Reading a nanobody interface on a ChsH2 OB-fold protein

The surface this nanobody covers is a patch of beta strands and neighbouring loops, where methionine, leucine, isoleucine and aromatic side chains lie among charged and polar groups. It belongs to a ChsH2 C-terminal OB-fold domain-containing protein from Bacillales. Every structure and every effect on binding described here is a computational judgement, not a measurement.

Target: MALRMTVYQCDECGLRQLIPQGYCSKCRSANSYRPIDLEITGTVFSFTRVHVCEERFNSEAPYLLAIIECEDGLRLMGRVQQPVEHLSIGSCVKLAEFREGTPIFRAMSCL

Starting nanobody: QVQLQESGGGLVQPGGSLRLSCAASGTIFSLLYMGWYRQAPGKERELVASIYGVDYEYYAESVEGRFTISRDNVKNTLYLQMNSLKPEDTAMYYCRDEFTGSWGQGTQVTVSS

Predicted complex (target, then binder):
């Protein structure tokens, strides 16, 4: 089950974003964003393997940091809890939890 | 590329308050995932607070209830309101863009009687 979050959707064109702006970046409608709650799922748009050179991250390295493309233009970022050999651009993922402030995504079936 | 500049540090008595600011410039995302870290002399840099989106906030146990992270996306500025300061809060404070891994240069906070 994917974790639910509040995101913002433009009433005029449906564009979603995590942080509302004064104008919709797609249709330019003023003050058109409204909050919605939804389960967060998407596909991996890009990712990088983080190999920690600084001591403060050594216990959690290496890990995958990804940009997740969700429906209606919503983009999120977070850590993907998967071995790198099992992750590719286009993999379907869900927001599973926040771990000490870090959003954690896990693999799911594409639908 | 993101450039981050912290300000608002200084010398304060125990029990006092400070508000730190982190101004972001350059190629900008919407400050989607930002954090405040601190490093005392001889210690490792540690996460103090982070914010994801509008209000998904995290606080280290040592500062919970005393510190508040916030942002102003019109000004591209991240804030840390620090209340009830203790000598143990003395450190160099840094903001970080958690997406790019970019760091600011730091601002010193010193809490002493």
């Amino acid at each position: 089950m994917a974790l639910r979050m509040t995101v913002y959707q433009c009433d005029e064109c449906g564009l979603r974003q995590l942080i509302p702006q004064g104008y919709c970046s797609k249709c330019r409608s003023a003050n058109s964003y409204r909050p919605i709650d939804l389960e967060i799922t998407g596909t991996v748009f890009s990712f990088t393997r983080v190999h920690v050179c600084e001591e403060r991250f050594n216990s959690e390295a290496p890990y995958l940091l990804a940009i997740i493309e969700c429906e209606d233009g919503l983009r999120l970022m977070g850590r993907v809890q998967q071995p790198v050999e099992h992750l590719s651009i286009g993999s379907c993922v869900k927001l599973a939890e926040f771990r000490e402030g870090t959003p954690i995504f896990r693999a799911m079936s594409c639908l | 590329q993101v450039q981050l500049q912290e300000s608002g540090g200084g010398l304060v008595q125990p029990g006092g308050s400070l508000r730190l600011s982190c101004a972001a410039s350059g190629t900008i995302f919407s400050l989607l995932y930002m954090g405040w870290y601190r490093q005392a002399p001889g210690k490792e840099r540690e996460l103090v607070a982070s914010i994801y989106g509008v209000d998904y906030e995290y606080y280290a146990e040592s500062v919970e209830g005393r510190f508040t992270i916030s942002r102003d996306n019109v000004k591209n500025t991240l804030y840390l309101q620090m209340n009830s300061l203790k000598p143990e809060d003395t450190a160099m404070y840094y903001c970080r863009d958690e997406f790019t891994g970019s760091w600011g240069q730091g601002t010193q906070v010193t809490v002493s009687s």

Numbering runs sequentially along each chain, with no antibody scheme. Each variant is built on the current lead, initially the starting nanobody.

Which better describes the variant with Y to L at position 56: a stronger predicted binder than the current lead, or a weaker one?

Prediction: A much weaker one. In the binder's CDR2 loop, Y56 rests against target M5 and F98 and hydrogen bonds to the backbone of T6. A leucine side chain cannot form such a bond, which may matter, but the variant has no reliable pose to inspect.

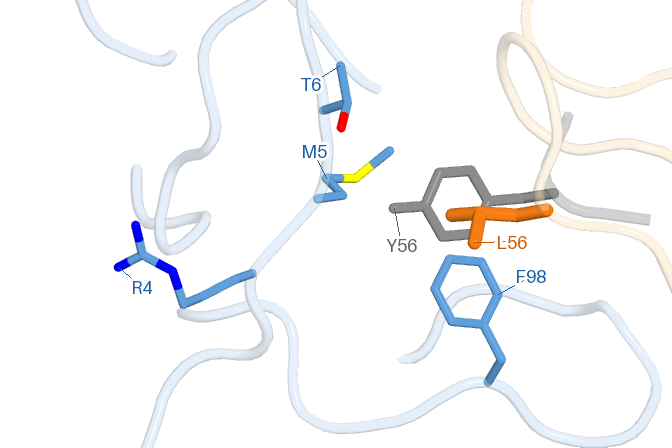
Y to L at position 56, with the old side chain gray, the new one orange, and target R4, M5, T6 and F98 blue. These views use one predicted model apiece and draw its polar contacts as dashes; the description keeps to bonds found in a majority of the models.

Is Y to R at position 33 expected to make the binder stickier?

Prediction: No, far less sticky. Y33 in CDR1 lies against target M77, G101 and P103, with hydrogen bonds to T102 and the G101 backbone. The variant cannot be placed with confidence, perhaps because a charge suits this partly nonpolar spot poorly.

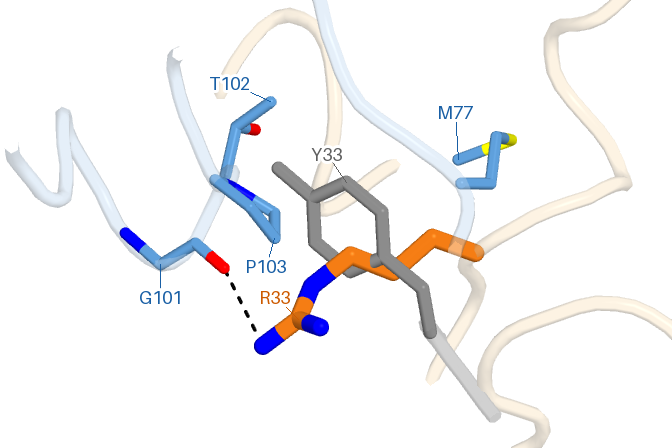
Y to R at position 33, beside target M77, G101, T102 and P103.

If S to Q at position 30 is made, does predicted binding suffer?

Prediction: No, it improves. S30 in CDR1 only grazes target I19 and Q21, and glutamine makes no lasting contact, so the contacts do not explain the gain. This variant becomes the current lead.

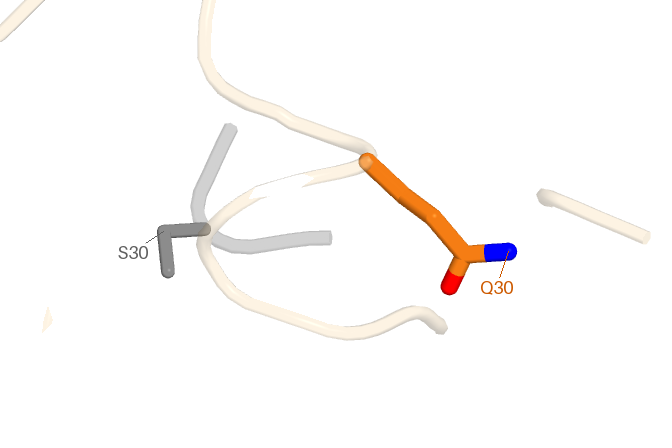
S to Q at position 30, with the old binder overlaid on the new pose and no target residue near enough to draw.

Evaluate S to R at position 50: is the modelled binder better, worse or equivalent?

Prediction: Worse. S50 in CDR2 just brushes target G101, whereas arginine presses against it and hydrogen bonds to T102 and the E100 backbone. However, the pose shifts. Binder Q30 gains a bond to target Q21, but binder I28 leaves target I19 and binder F29 leaves target R75 and L76. The lost CDR1 packing may outweigh the new bonds.

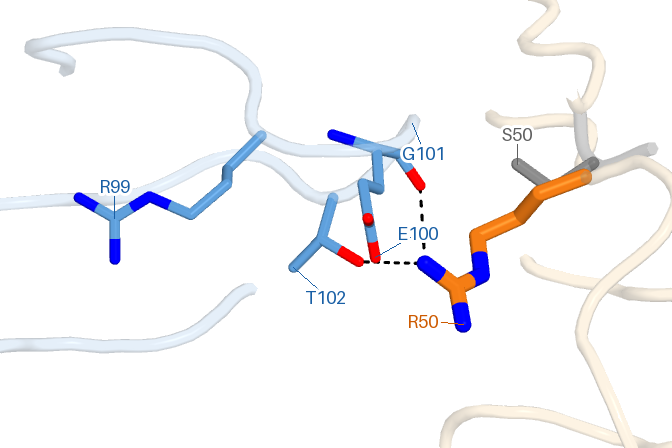
S to R at position 50, beside target R99, E100, G101 and T102.

True or false: combining S to Q at position 50 with Y to R at position 58 is predicted to loosen binding.

Prediction: True, and greatly. In the lead, binder S50 skims target G101, while Y58, also in CDR2, covers target E100 and G101. No dependable pose emerges for the variant, and the two mutations cannot be judged separately.

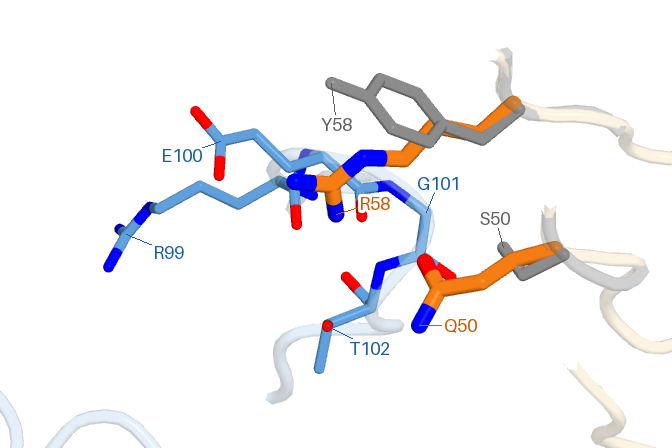
S to Q at position 50 and Y to R at position 58, overlaid on the earlier pose beside target R99, E100, G101 and T102.

In your view, does I to L at position 28, together with S to D at position 50, help the modelled binder stick?

Prediction: No, binding is much worse. I28 in CDR1 normally meets target I19 and Q21. Leucine changes its shape, while aspartate at binder position 50 could bring a negative charge near target E100. Either might hurt, but the pose is too uncertain to tell.

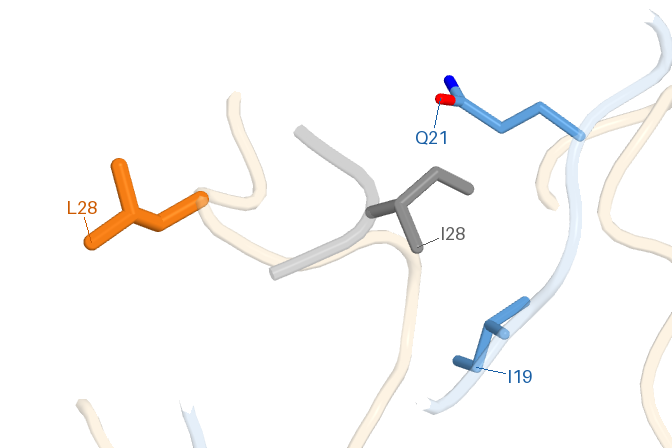
I to L at position 28, overlaid on the earlier pose beside target I19 and Q21.

Does Y to F at position 52 give a stronger or a weaker predicted binder?

Prediction: A far weaker one. Y52 in CDR2 nestles among target M5, L18, M77, F98 and P103 and hydrogen bonds to the M77 backbone. Phenylalanine loses that bond and trades target L18 and M77 for L76. Binder I28 and F29 also lose contacts, although binder D55 gains bonds to target T6. The tyrosine hydroxyl appears to help seat the ring.

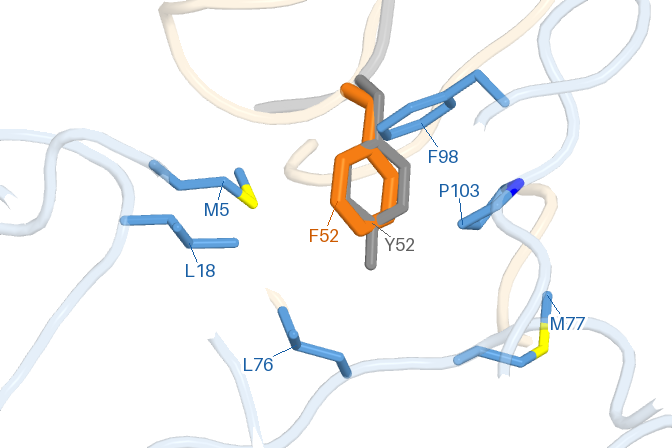
Y to F at position 52, among target M5, L18, L76, M77, F98 and P103.

Is Y to L at position 33 expected to make the binder stickier?

Prediction: Yes, stickier. Leucine gives up the tyrosine's hydrogen bonds to target G101 and T102 and touches only T102. Meanwhile F99 in the binder's CDR3 exchanges target I67 for G78 and P103, and binder Y52 loses its packing against target M77. A smaller, uncharged side chain may let its neighbours settle better. The mutation joins Q30 in the current lead.

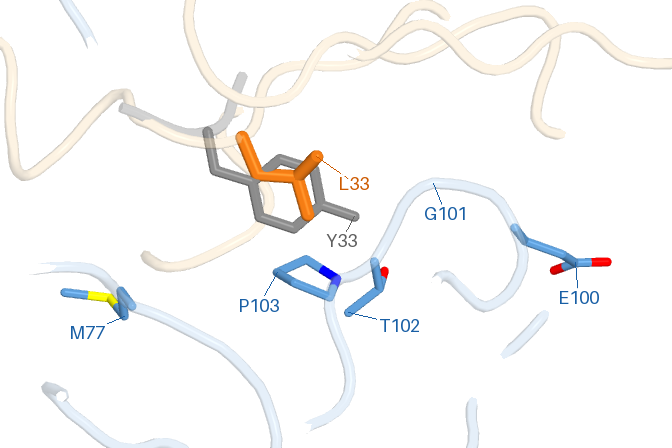
Y to L at position 33, beside target M77, E100, G101, T102 and P103.

If Y to W at position 56 and F to I at position 99 are made together, does predicted binding suffer?

Prediction: Yes, severely. Tryptophan keeps target F98 but loses M5 and the bond to T6. Isoleucine keeps target M77 but loses L65, G78 and P103, and binder L33 parts from target T102. Both sites lose contact, so neither mutation takes the blame alone.

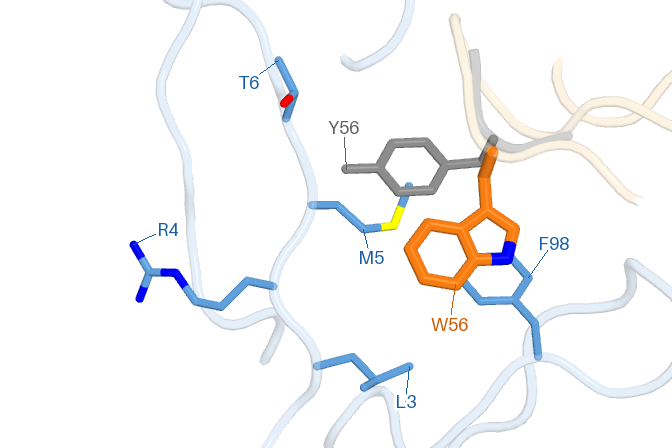
Y to W at position 56, beside target L3, R4, M5, T6 and F98.

Evaluate S to R at position 50, now alongside binder L33: is the modelled binder better, worse or equivalent?

Prediction: Much worse. Where serine hardly reaches target E100 and G101, arginine again bonds to the E100 backbone and T102. Binder Y52, D55 and R71 gain contacts too. Yet binder I28 again loses target I19, and binder F29 loses target R75 and L76, suggesting the same cost to CDR1.

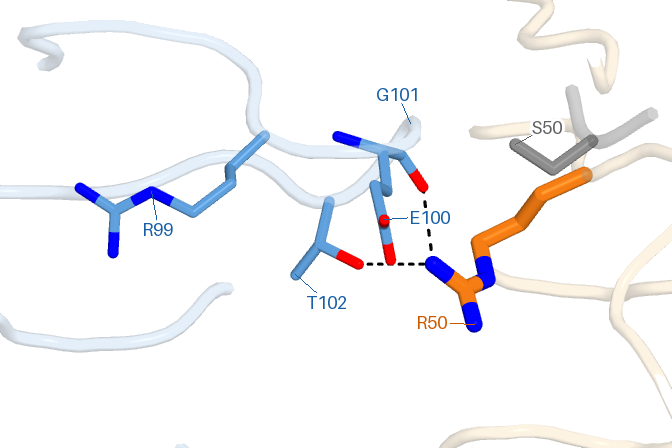
S to R at position 50, near target R99, E100, G101 and T102.

True or false: on this lead, Y to L at position 56 is predicted to loosen binding.

Prediction: True, by a wide margin. Leucine still touches target M5 and F98, but the bond to the T6 backbone is gone. Nonpolar contact alone seems insufficient here.

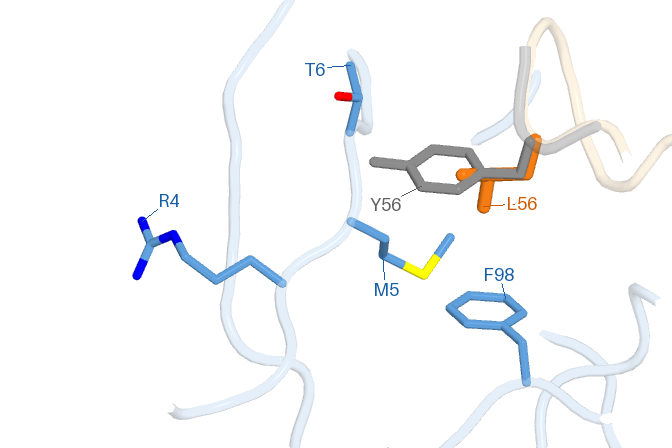
Y to L at position 56, near target R4, M5, T6 and F98.

Would you expect Y to L at position 58 to help the binder stick?

Prediction: No, binding is far worse. Leucine still meets target E100 and G101, but binder F29 loses target R75 and L76, and binder L33 loses target T102. The broad tyrosine ring may steady the whole binder by lying against this loop.

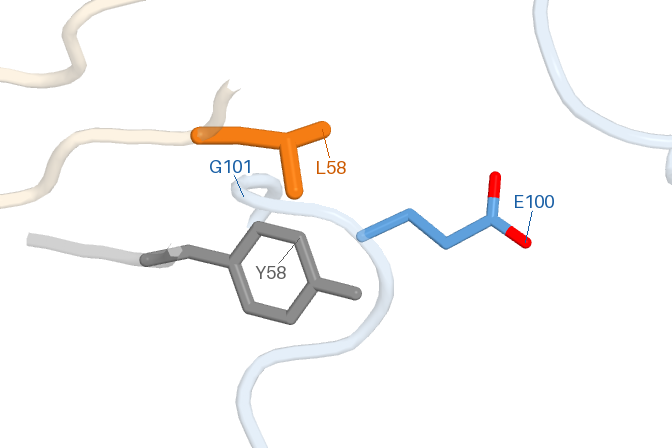
Y to L at position 58, beside target E100 and G101.

Which describes Y to L at position 52: stronger predicted binding, or weaker?

Prediction: Much weaker. Leucine retains target L18 and P103 but loses M5, F98 and the bond to the M77 backbone. Contacts also rearrange across CDR1, with binder F29 and L32 both leaving target L76. Leucine probably lacks both the reach and the hydroxyl this site favors.

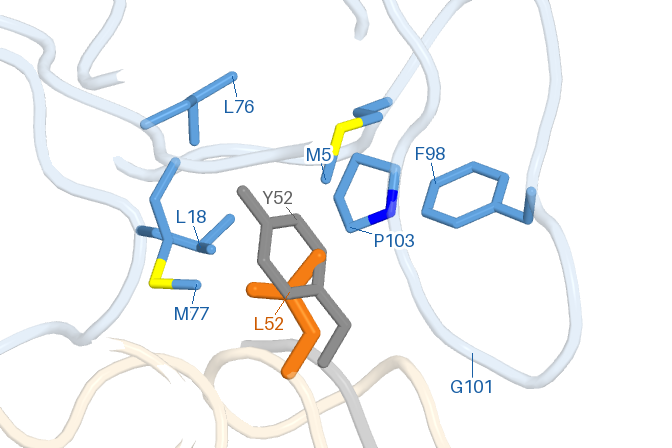
Y to L at position 52, among target M5, L18, L76, M77, F98, G101 and P103.

Is R to N at position 96 expected to make the binder stickier?

Prediction: No, binding is about unchanged. Neither side chain at this CDR3 position holds a consistent target contact in this comparison. Binder I28 gains a contact with target Q21, but the current lead stays.

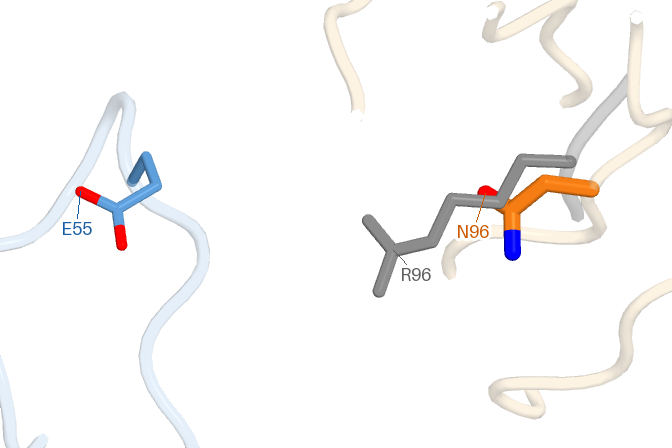
R to N at position 96, near target E55.

If Y to M at position 58 is made, does predicted binding suffer?

Prediction: Yes, it does. Methionine preserves contact with target E100 and G101, and binder R71 gains target I19, but binder Y56 loses its bond to the target's T6 backbone. Again, replacing this ring seems to unsettle contacts elsewhere.

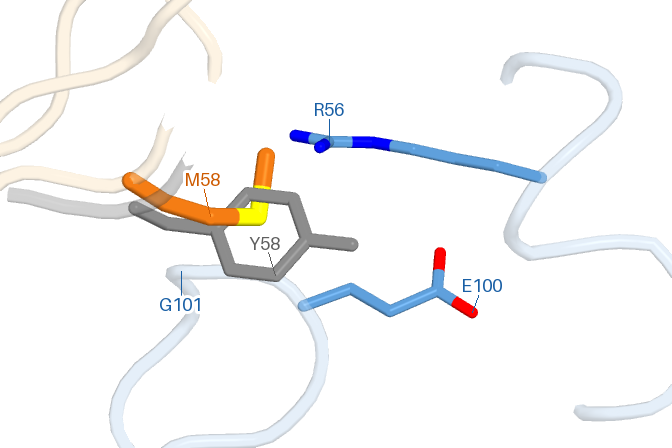
Y to M at position 58, beside target R56, E100 and G101.

Evaluate L to Q at position 32 together with S to R at position 50: is the modelled binder better, worse or equivalent?

Prediction: Better. L32 in CDR1 touches target L18, I19, L76 and M77. Glutamine keeps all but I19 and adds hydrogen bonds to the backbone of target R75 and M77. Arginine replaces serine's glancing contact with bonds to target T102 and the E100 backbone. Binder I28 gains target Q21 and binder L33 gains target P103, while binder F29 loses only target L76. Since R50 alone is predicted to harm this same lead, Q32 appears to make the difference, though it is untested without R50. Both mutations are kept.

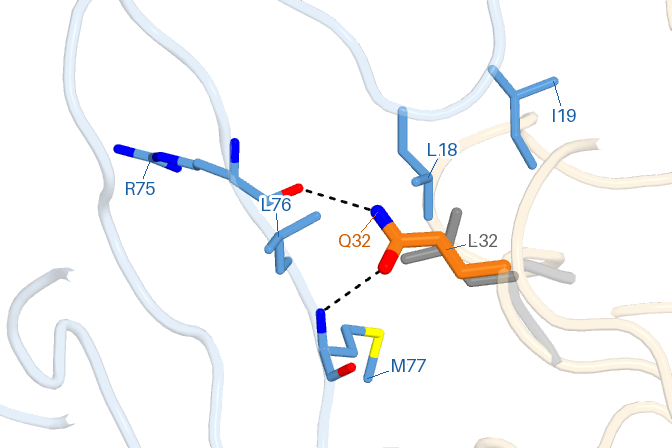
L to Q at position 32, beside target L18, I19, R75, L76 and M77.

This last variant is the best overall and is predicted to bind far better than the start, with a confidently modelled interface. It carries S to Q at position 30, L to Q at position 32, Y to L at position 33 and S to R at position 50.

Final nanobody: QVQLQESGGGLVQPGGSLRLSCAASGTIFQLQLMGWYRQAPGKERELVARIYGVDYEYYAESVEGRFTISRDNVKNTLYLQMNSLKPEDTAMYYCRDEFTGSWGQGTQVTVSS

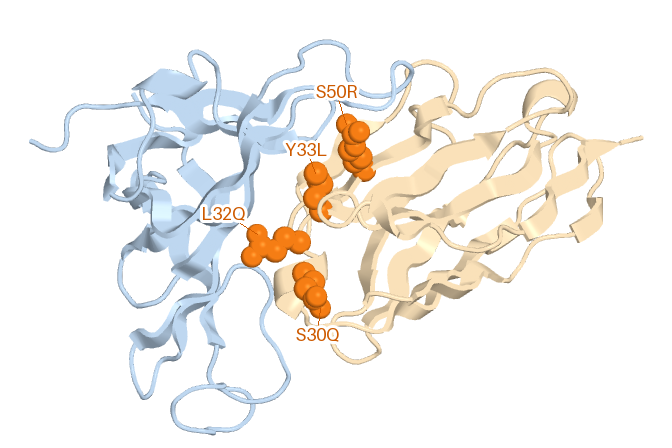
The whole final complex, with the target pale blue, the binder pale orange and the side chains that differ from the start as orange spheres.

For this target, the predictions favor tyrosines at binder positions 52, 56 and 58. The first two combine nonpolar packing with hydrogen bonds to the target backbone, and the third covers target E100 and G101. In CDR1 they favor glutamine at 30, leucine over tyrosine or arginine at 33, and a backbone-bonding glutamine at 32, paired with arginine at 50 in CDR2. Binder I28, F29 and F99 supply further nonpolar contact. In the final model, binder framework residues Y37, R45 and W103 also meet target F57, and binder R96 forms a salt bridge with target E54, although replacing R96 in an earlier lead makes little predicted difference.

The predictions argue against replacing the CDR2 tyrosines, even with similar side chains, and against arginine at 50 without glutamine at 32. New hydrogen bonds appear worthwhile here when the surrounding packing largely survives.